Student: The target is a DNA-binding ArsR family transcriptional regulator from Actinomycetes.

Target sequence: MANARASDGARPDAFTVLADPVRRRLIEVLAAGGEQPAGELTRIASAEFGIGQPAGSMQLRVLRDSGFCEVRRDGARRLYRLRPDALAAVRAWLAGLHREWSQPLDALATEVARGKRERRRGTPGAERPGRQAG

Starting binder: MSEEEERELVERLSKEPAIKRFIEELLKLYAEYERENGGEISVDELVDEVMDFVVFDLPGIKIESEEEYDVAERYVRREVEKAMRRYRRRQ

Structure prediction before any mutation:
Amino acid sequence: MANARASDGARPDAFTVLADPVRRRLIEVLAAGGEQPAGELTRIASAEFGIGQPAGSMQLRVLRDSGFCEVRRDGARRLYRLRPDALAAVRAWLAGLHREWSQPLDALATEVARGKRERRRGTPGAERPGRQAG
Amino acid sequence: MSEEEERELVERLSKEPAIKRFIEELLKLYAEYERENGGEISVDELVDEVMDFVVFDLPGIKIESEEEYDVAERYVRREVEKAMRRYRRRQ
């Protein structure tokens, strides 16, 4: 049941949005290429999934309403981009799940680190890839 | 842009059956979406989406200036409003 529909224009749930393969692909395109014209995105959806252009436009509408994407006008073009916080709810869910599941593992890792930490300093510089080009 | 150029653009738009077909199909999708979410169909949003289609997917129609865009948008808006009236009568 949608959000009880009672209170406000609540966004579609992030997991529901991600369940659709067309929407996942459009998100991937935007993550890799940055800002894209609406027409290019619907062309990609049509070419790769065989859907009509109106159905592709509707997928973009869902991505807008859900908070995954924002759109701006540039002359005759409307340009889509991923919002910086598009995956925040998914990340928070995963982090909470991981914290509950990994507490015994964290305790074990602490013991191992304490016993031999001085030589395991290999690669601390790896940055989280949660910051895409957009 | 001259009145003649404007009229010629509107004539080309009116002869493109893909525009009206796109409008009808998109309107059905919007109606379903708004029904599920308790919203109403926005003419402005439909026009924006139809313009995205017109600008990028109709090779016989070139829109290269703000004036041409405004002319095309007025035409598209008229057609969206006609489609909305038909949709509402069927409800």

Tutor: Every structure and every effect on binding here is computed rather than measured.

Student: What does L29H do? The binder's L29 rests against target P54, A55 and M58.

Tutor: The mutant ranks far lower than the starting design, our reference. Histidine reaches the same residues, but its polar ring probably suits this nonpolar patch poorly.

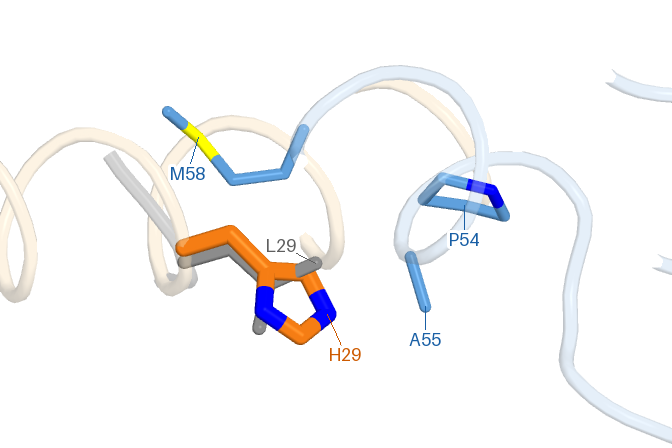
L29H near target P54, A55 and M58, with the old side chain gray, the new one orange and target residues blue. Only one of the repeated predictions is pictured each time, with dashes for its possible hydrogen bonds; the text counts only contacts that most of the models share.

Student: And L29H/Y30A, which also removes a tyrosine lying against target M58 and R61?

Tutor: It ranks worse, though by less than L29H alone. A30 touches only M58, and binder E34 loses its salt bridge to target R61. New contacts from binder L26, I41 and F56 may partly compensate.

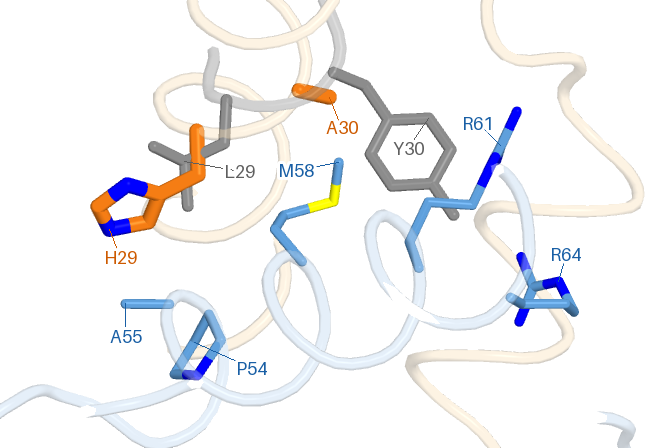
L29H/Y30A near target P54, A55, M58, R61 and R64.

Student: What about L26N/D57S? L26 touches target P54, and D57 target Q53.

Tutor: Predicted affinity decreases. S57 hydrogen-bonds to Q53, but N26 only grazes the target, and binder L29 and E49 lose contacts. Weaker nonpolar packing is plausible, though neither mutation is isolated.

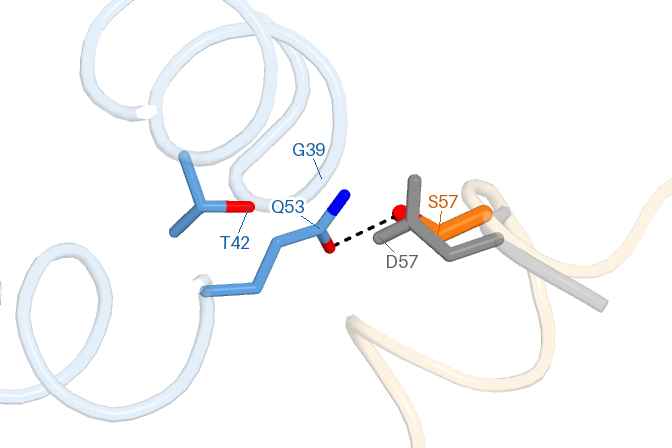
D57S near target G39, T42 and Q53.

Student: L29F/D52L changes that nonpolar contact at L29, along with an aspartate that touches target A38 and pairs with target R78.

Tutor: By the model, it is far less likely to bind, and no reliable pose emerges. Crowding at 29 or removing the charge at 52 could be responsible.

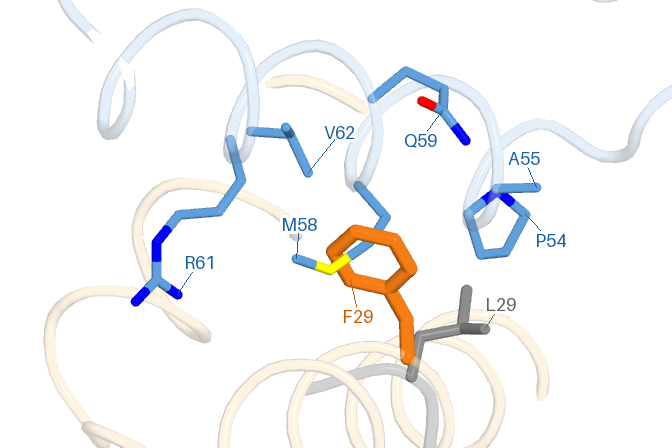
L29F overlaid on the reference pose, near target P54, A55, M58, R61 and V62.

Student: How does Y69D fare? The tyrosine lies against target R73 and A76.

Tutor: It scores far below the reference. D69 retains only A76, and binder D52 loses its salt bridge to target R78. In this design, the shorter side chain may unsettle the neighboring contacts.

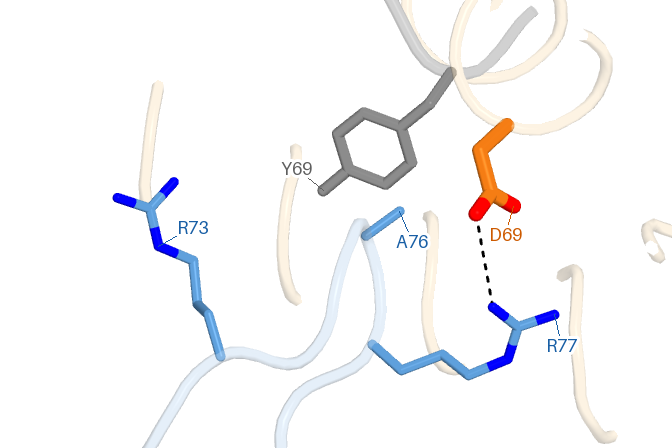
Y69D near target R73, A76 and R77.

Student: Consider L26N/Y33F. L26 meets target P54, while Y33 touches target M58, R61 and V62 and hydrogen-bonds to D65.

Tutor: Predicted affinity decreases sharply, with no dependable pose. Phenylalanine lacks the hydroxyl for that hydrogen bond, but L26N could contribute too.

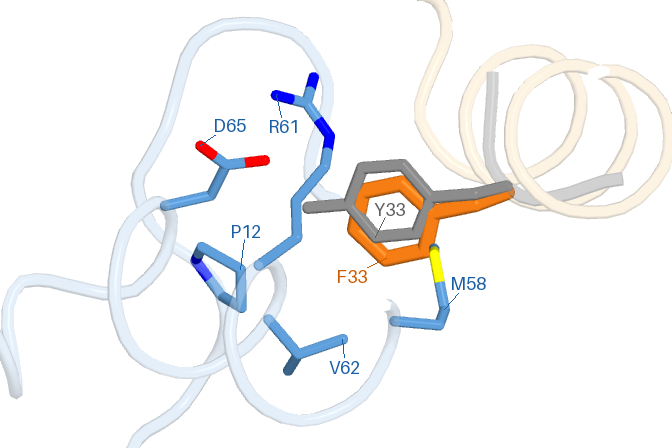
Y33F near target P12, M58, R61, V62 and D65.

Student: D52V/Y69I replaces the acid paired with target R78 and the ring against target R73 and A76. What happens?

Tutor: The mutant ranks far worse. V52 touches R78 but cannot form a salt bridge, and I69 makes no lasting contact. Either loss could matter.

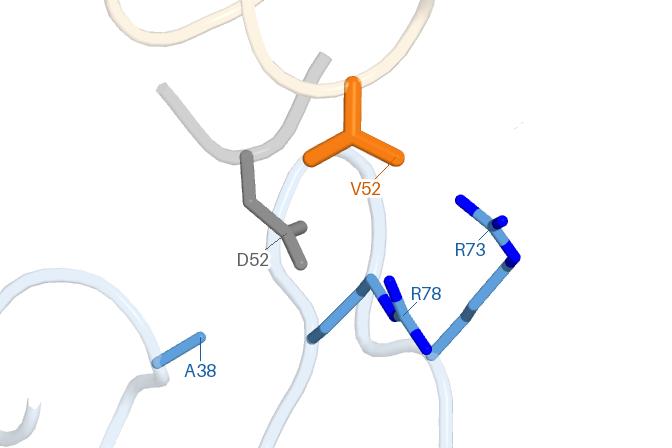
D52V near target A38, R73 and R78.

Student: What if L29Y puts tyrosine against target P54, A55 and M58?

Tutor: It ranks lower. All three contacts persist, so they don't explain the drop. Leucine may simply fit better than a ring.

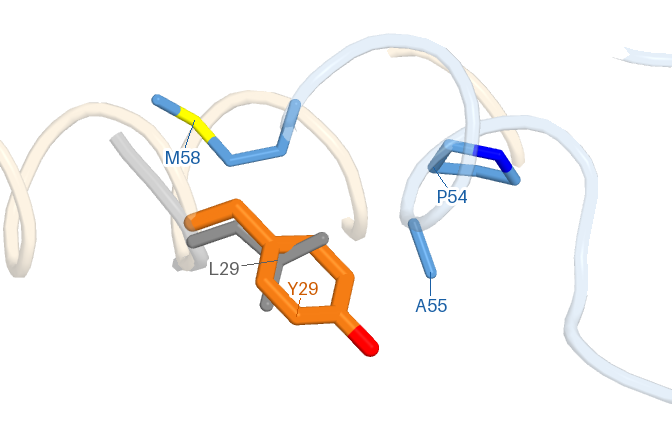
L29Y near target P54, A55 and M58.

Student: And S65T, at a binder loop residue with no stable target contact?

Tutor: It scores about level with the reference, still the starting design. T65 also stays clear of the target, and a new contact between binder F56 and target R43 brings no evident benefit.

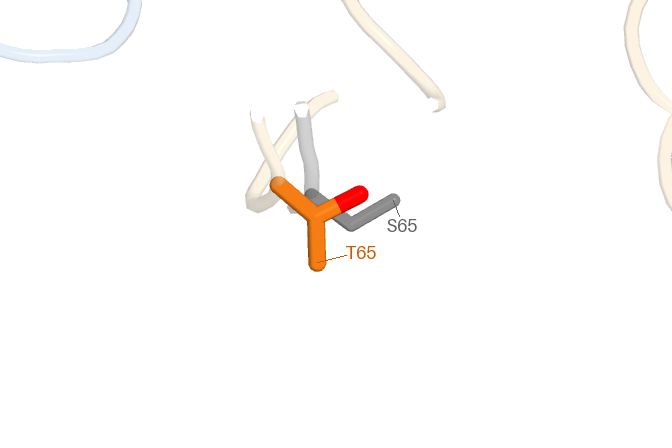
S65T, with no target residue close enough to show.

Student: F22T changes a ring that sits against target Q53 and P54. What follows?

Tutor: The model finds binding less likely. Threonine hardly reaches either residue, binder Y33 loses contact with target D65, and binder E49 loses its salt bridge to target R64. The ring probably helps seat this helix.

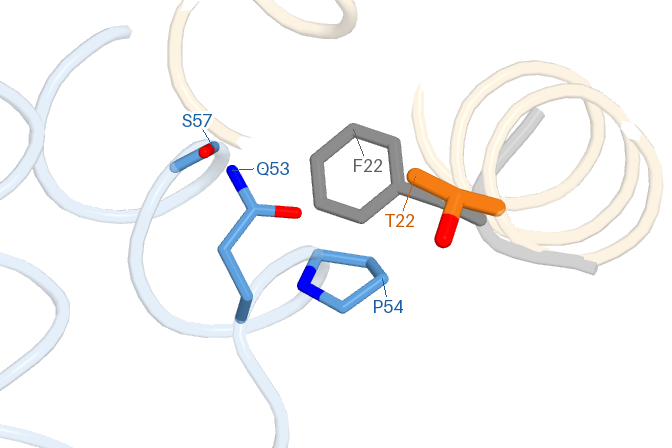
F22T near target Q53, P54 and S57.

Student: What about F56D/S65T? F56 lies against target G39 and R77, while S65 has no steady partner.

Tutor: Predicted affinity increases, and this mutant becomes the reference. D56 forms a salt bridge with R77 and hydrogen-bonds to the backbone of G39. It also makes a backbone hydrogen bond with target R43, which now pairs with binder D57. Since S65T alone changed little, the gain probably comes from placing an acid among arginines.

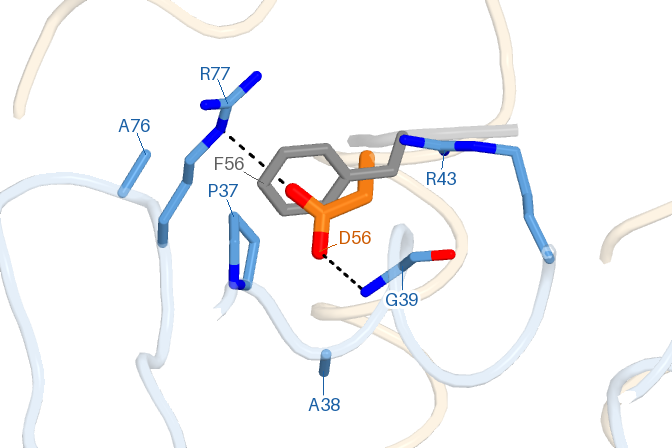
F56D near target G39, R43 and R77.

Student: D48Y/V55W enlarges residues touching target R78 and A76, respectively. How does it compare?

Tutor: It scores far below the new reference, and the model cannot place it confidently. Added bulk or lost charge might be the cause.

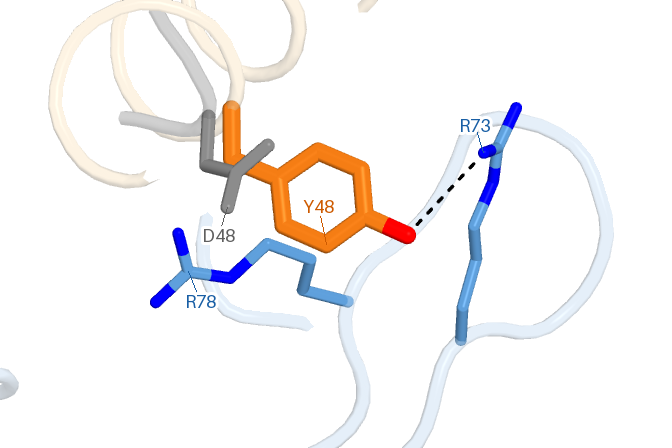
D48Y near target R73 and R78.

Student: And D48Y alone, replacing just the acid beside target R78?

Tutor: That also ranks far worse, so V55W isn't needed for a large drop. Y48 touches target R64 and R78, but binder E45 switches from target R61 to R64, and binder Y33 and Y69 each lose a contact. A large neutral ring seems to disturb this charged network.

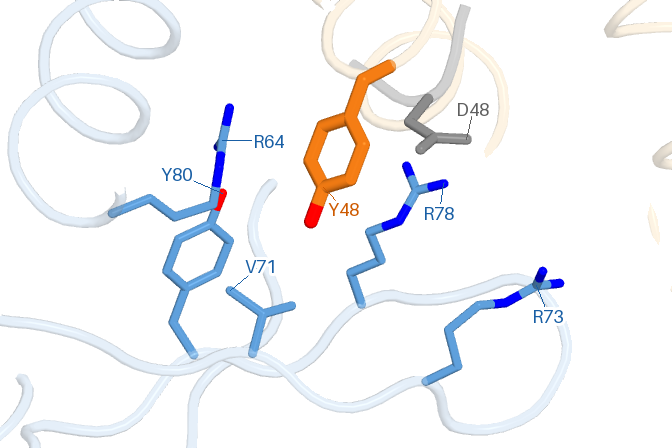
D48Y near target R64, R73 and R78.

Student: What does Y69R do? Here the tyrosine hydrogen-bonds to target R73 and touches A76.

Tutor: The mutant ranks higher and takes over as the reference. R69 stays against both residues and hydrogen-bonds to the backbone of A76, while binder E49 and E66 gain contacts with target S57 and G75, respectively. These gains may outweigh repulsion from target R73 and R78 nearby.

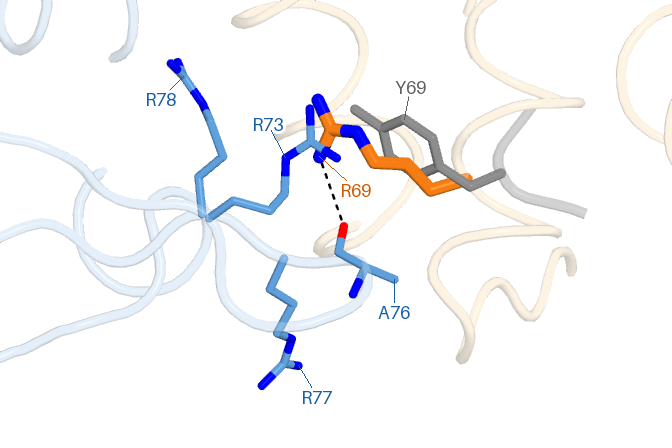
Y69R near target R73, A76, R77 and R78.

Student: E45A/D48S removes two acids, now paired with target R61 and R78, respectively. What is the result?

Tutor: By the model, it is less likely to bind. A45 loses steady contact and S48 only brushes R78. The missing salt bridges are the likely cause, though their shares can't be separated.

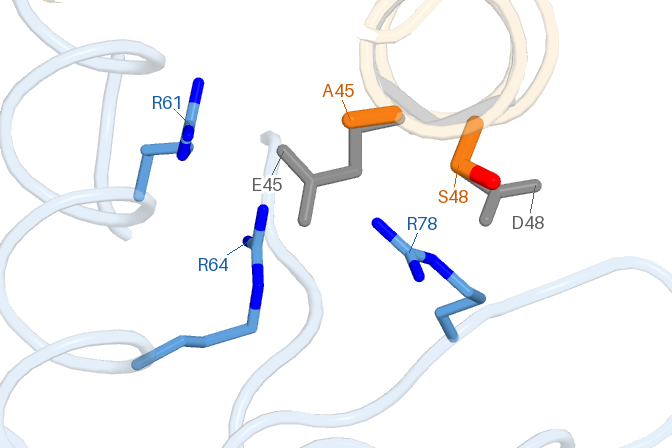
E45A/D48S near target R61, R64 and R78.

Student: How about N37R/E49D? N37 has no regular target contact, while E49 touches target S57 and pairs with R64.

Tutor: It scores above the reference and replaces it. R37, despite lying near target R61, forms a salt bridge with target D65 and hydrogen-bonds to the backbone of target G9 and A10. D49 pairs with both target R64 and R78, and binder Y33 gains target P12. Either mutation, or both, could supply the improvement.

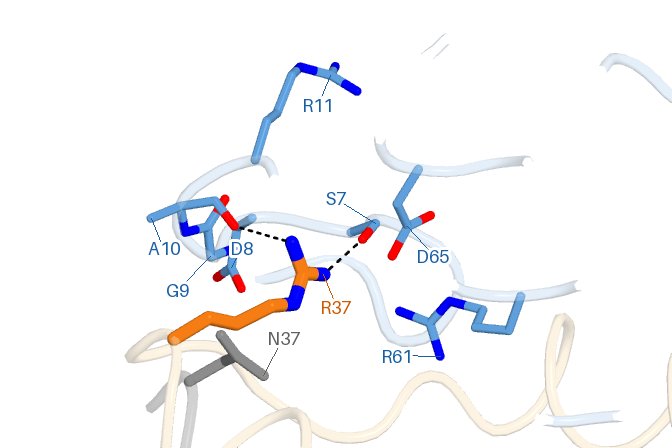
N37R near target G9, A10, R61 and D65.

Student: And E66D/R69D? E66 touches target G75, and R69 lies against target R73 and A76.

Tutor: Predicted affinity is essentially unchanged, so the reference stays. D66 loses its contact, D69 scarcely touches R73 and A76, and binder E45 moves from target R61 to R64. Relief of repulsion might offset the losses. Aspartate at 69 was very costly earlier, so its effect apparently depends on the surrounding design.

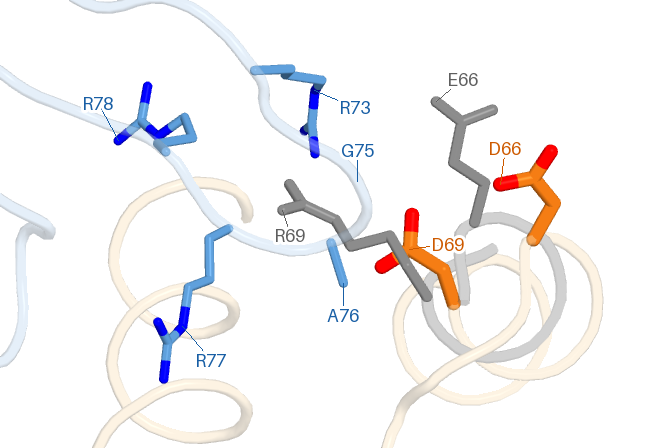
E66D/R69D near target R73, G75, A76, R77 and R78.

Student: Which design comes out best overall?

Tutor: The one carrying N37R/E49D/F56D/S65T/Y69R. It ranks far better than the start, with a confidently predicted interface.

Final binder: MSEEEERELVERLSKEPAIKRFIEELLKLYAEYERERGGEISVDELVDDVMDFVVDDLPGIKIETEEERDVAERYVRREVEKAMRRYRRRQ

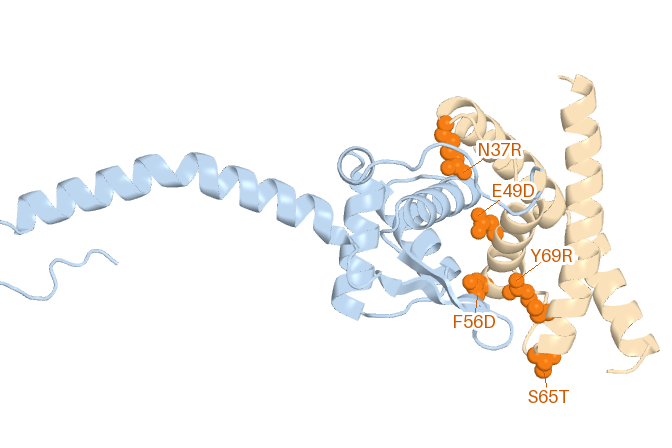
The final complex, with the target pale blue, the binder pale orange and side chains that differ from the start as orange spheres.

Student: So what does this target want from a binder?

Tutor: The predictions favor nonpolar packing around target P54 and M58, from the binder's second helix: phenylalanine at 22, leucine at 29 and probably leucine at 26. They also favor keeping binder Y33, which hydrogen-bonds to target D65, although it was never changed alone.

On the third helix, they favor acids at binder positions 45, 48, 49, 52, 56 and 57, facing target R43, R61, R64, R77 and R78. The evidence is clearest at 48 and 56. Arginines at binder 37 and 69 can reach the backbone of target loops, though 37 changed only alongside 49, and the preference at 69 depends on context.

The predictions argue against rings at binder 29 or 48, shrinking F22, and removing the acids that pair with the target's arginines.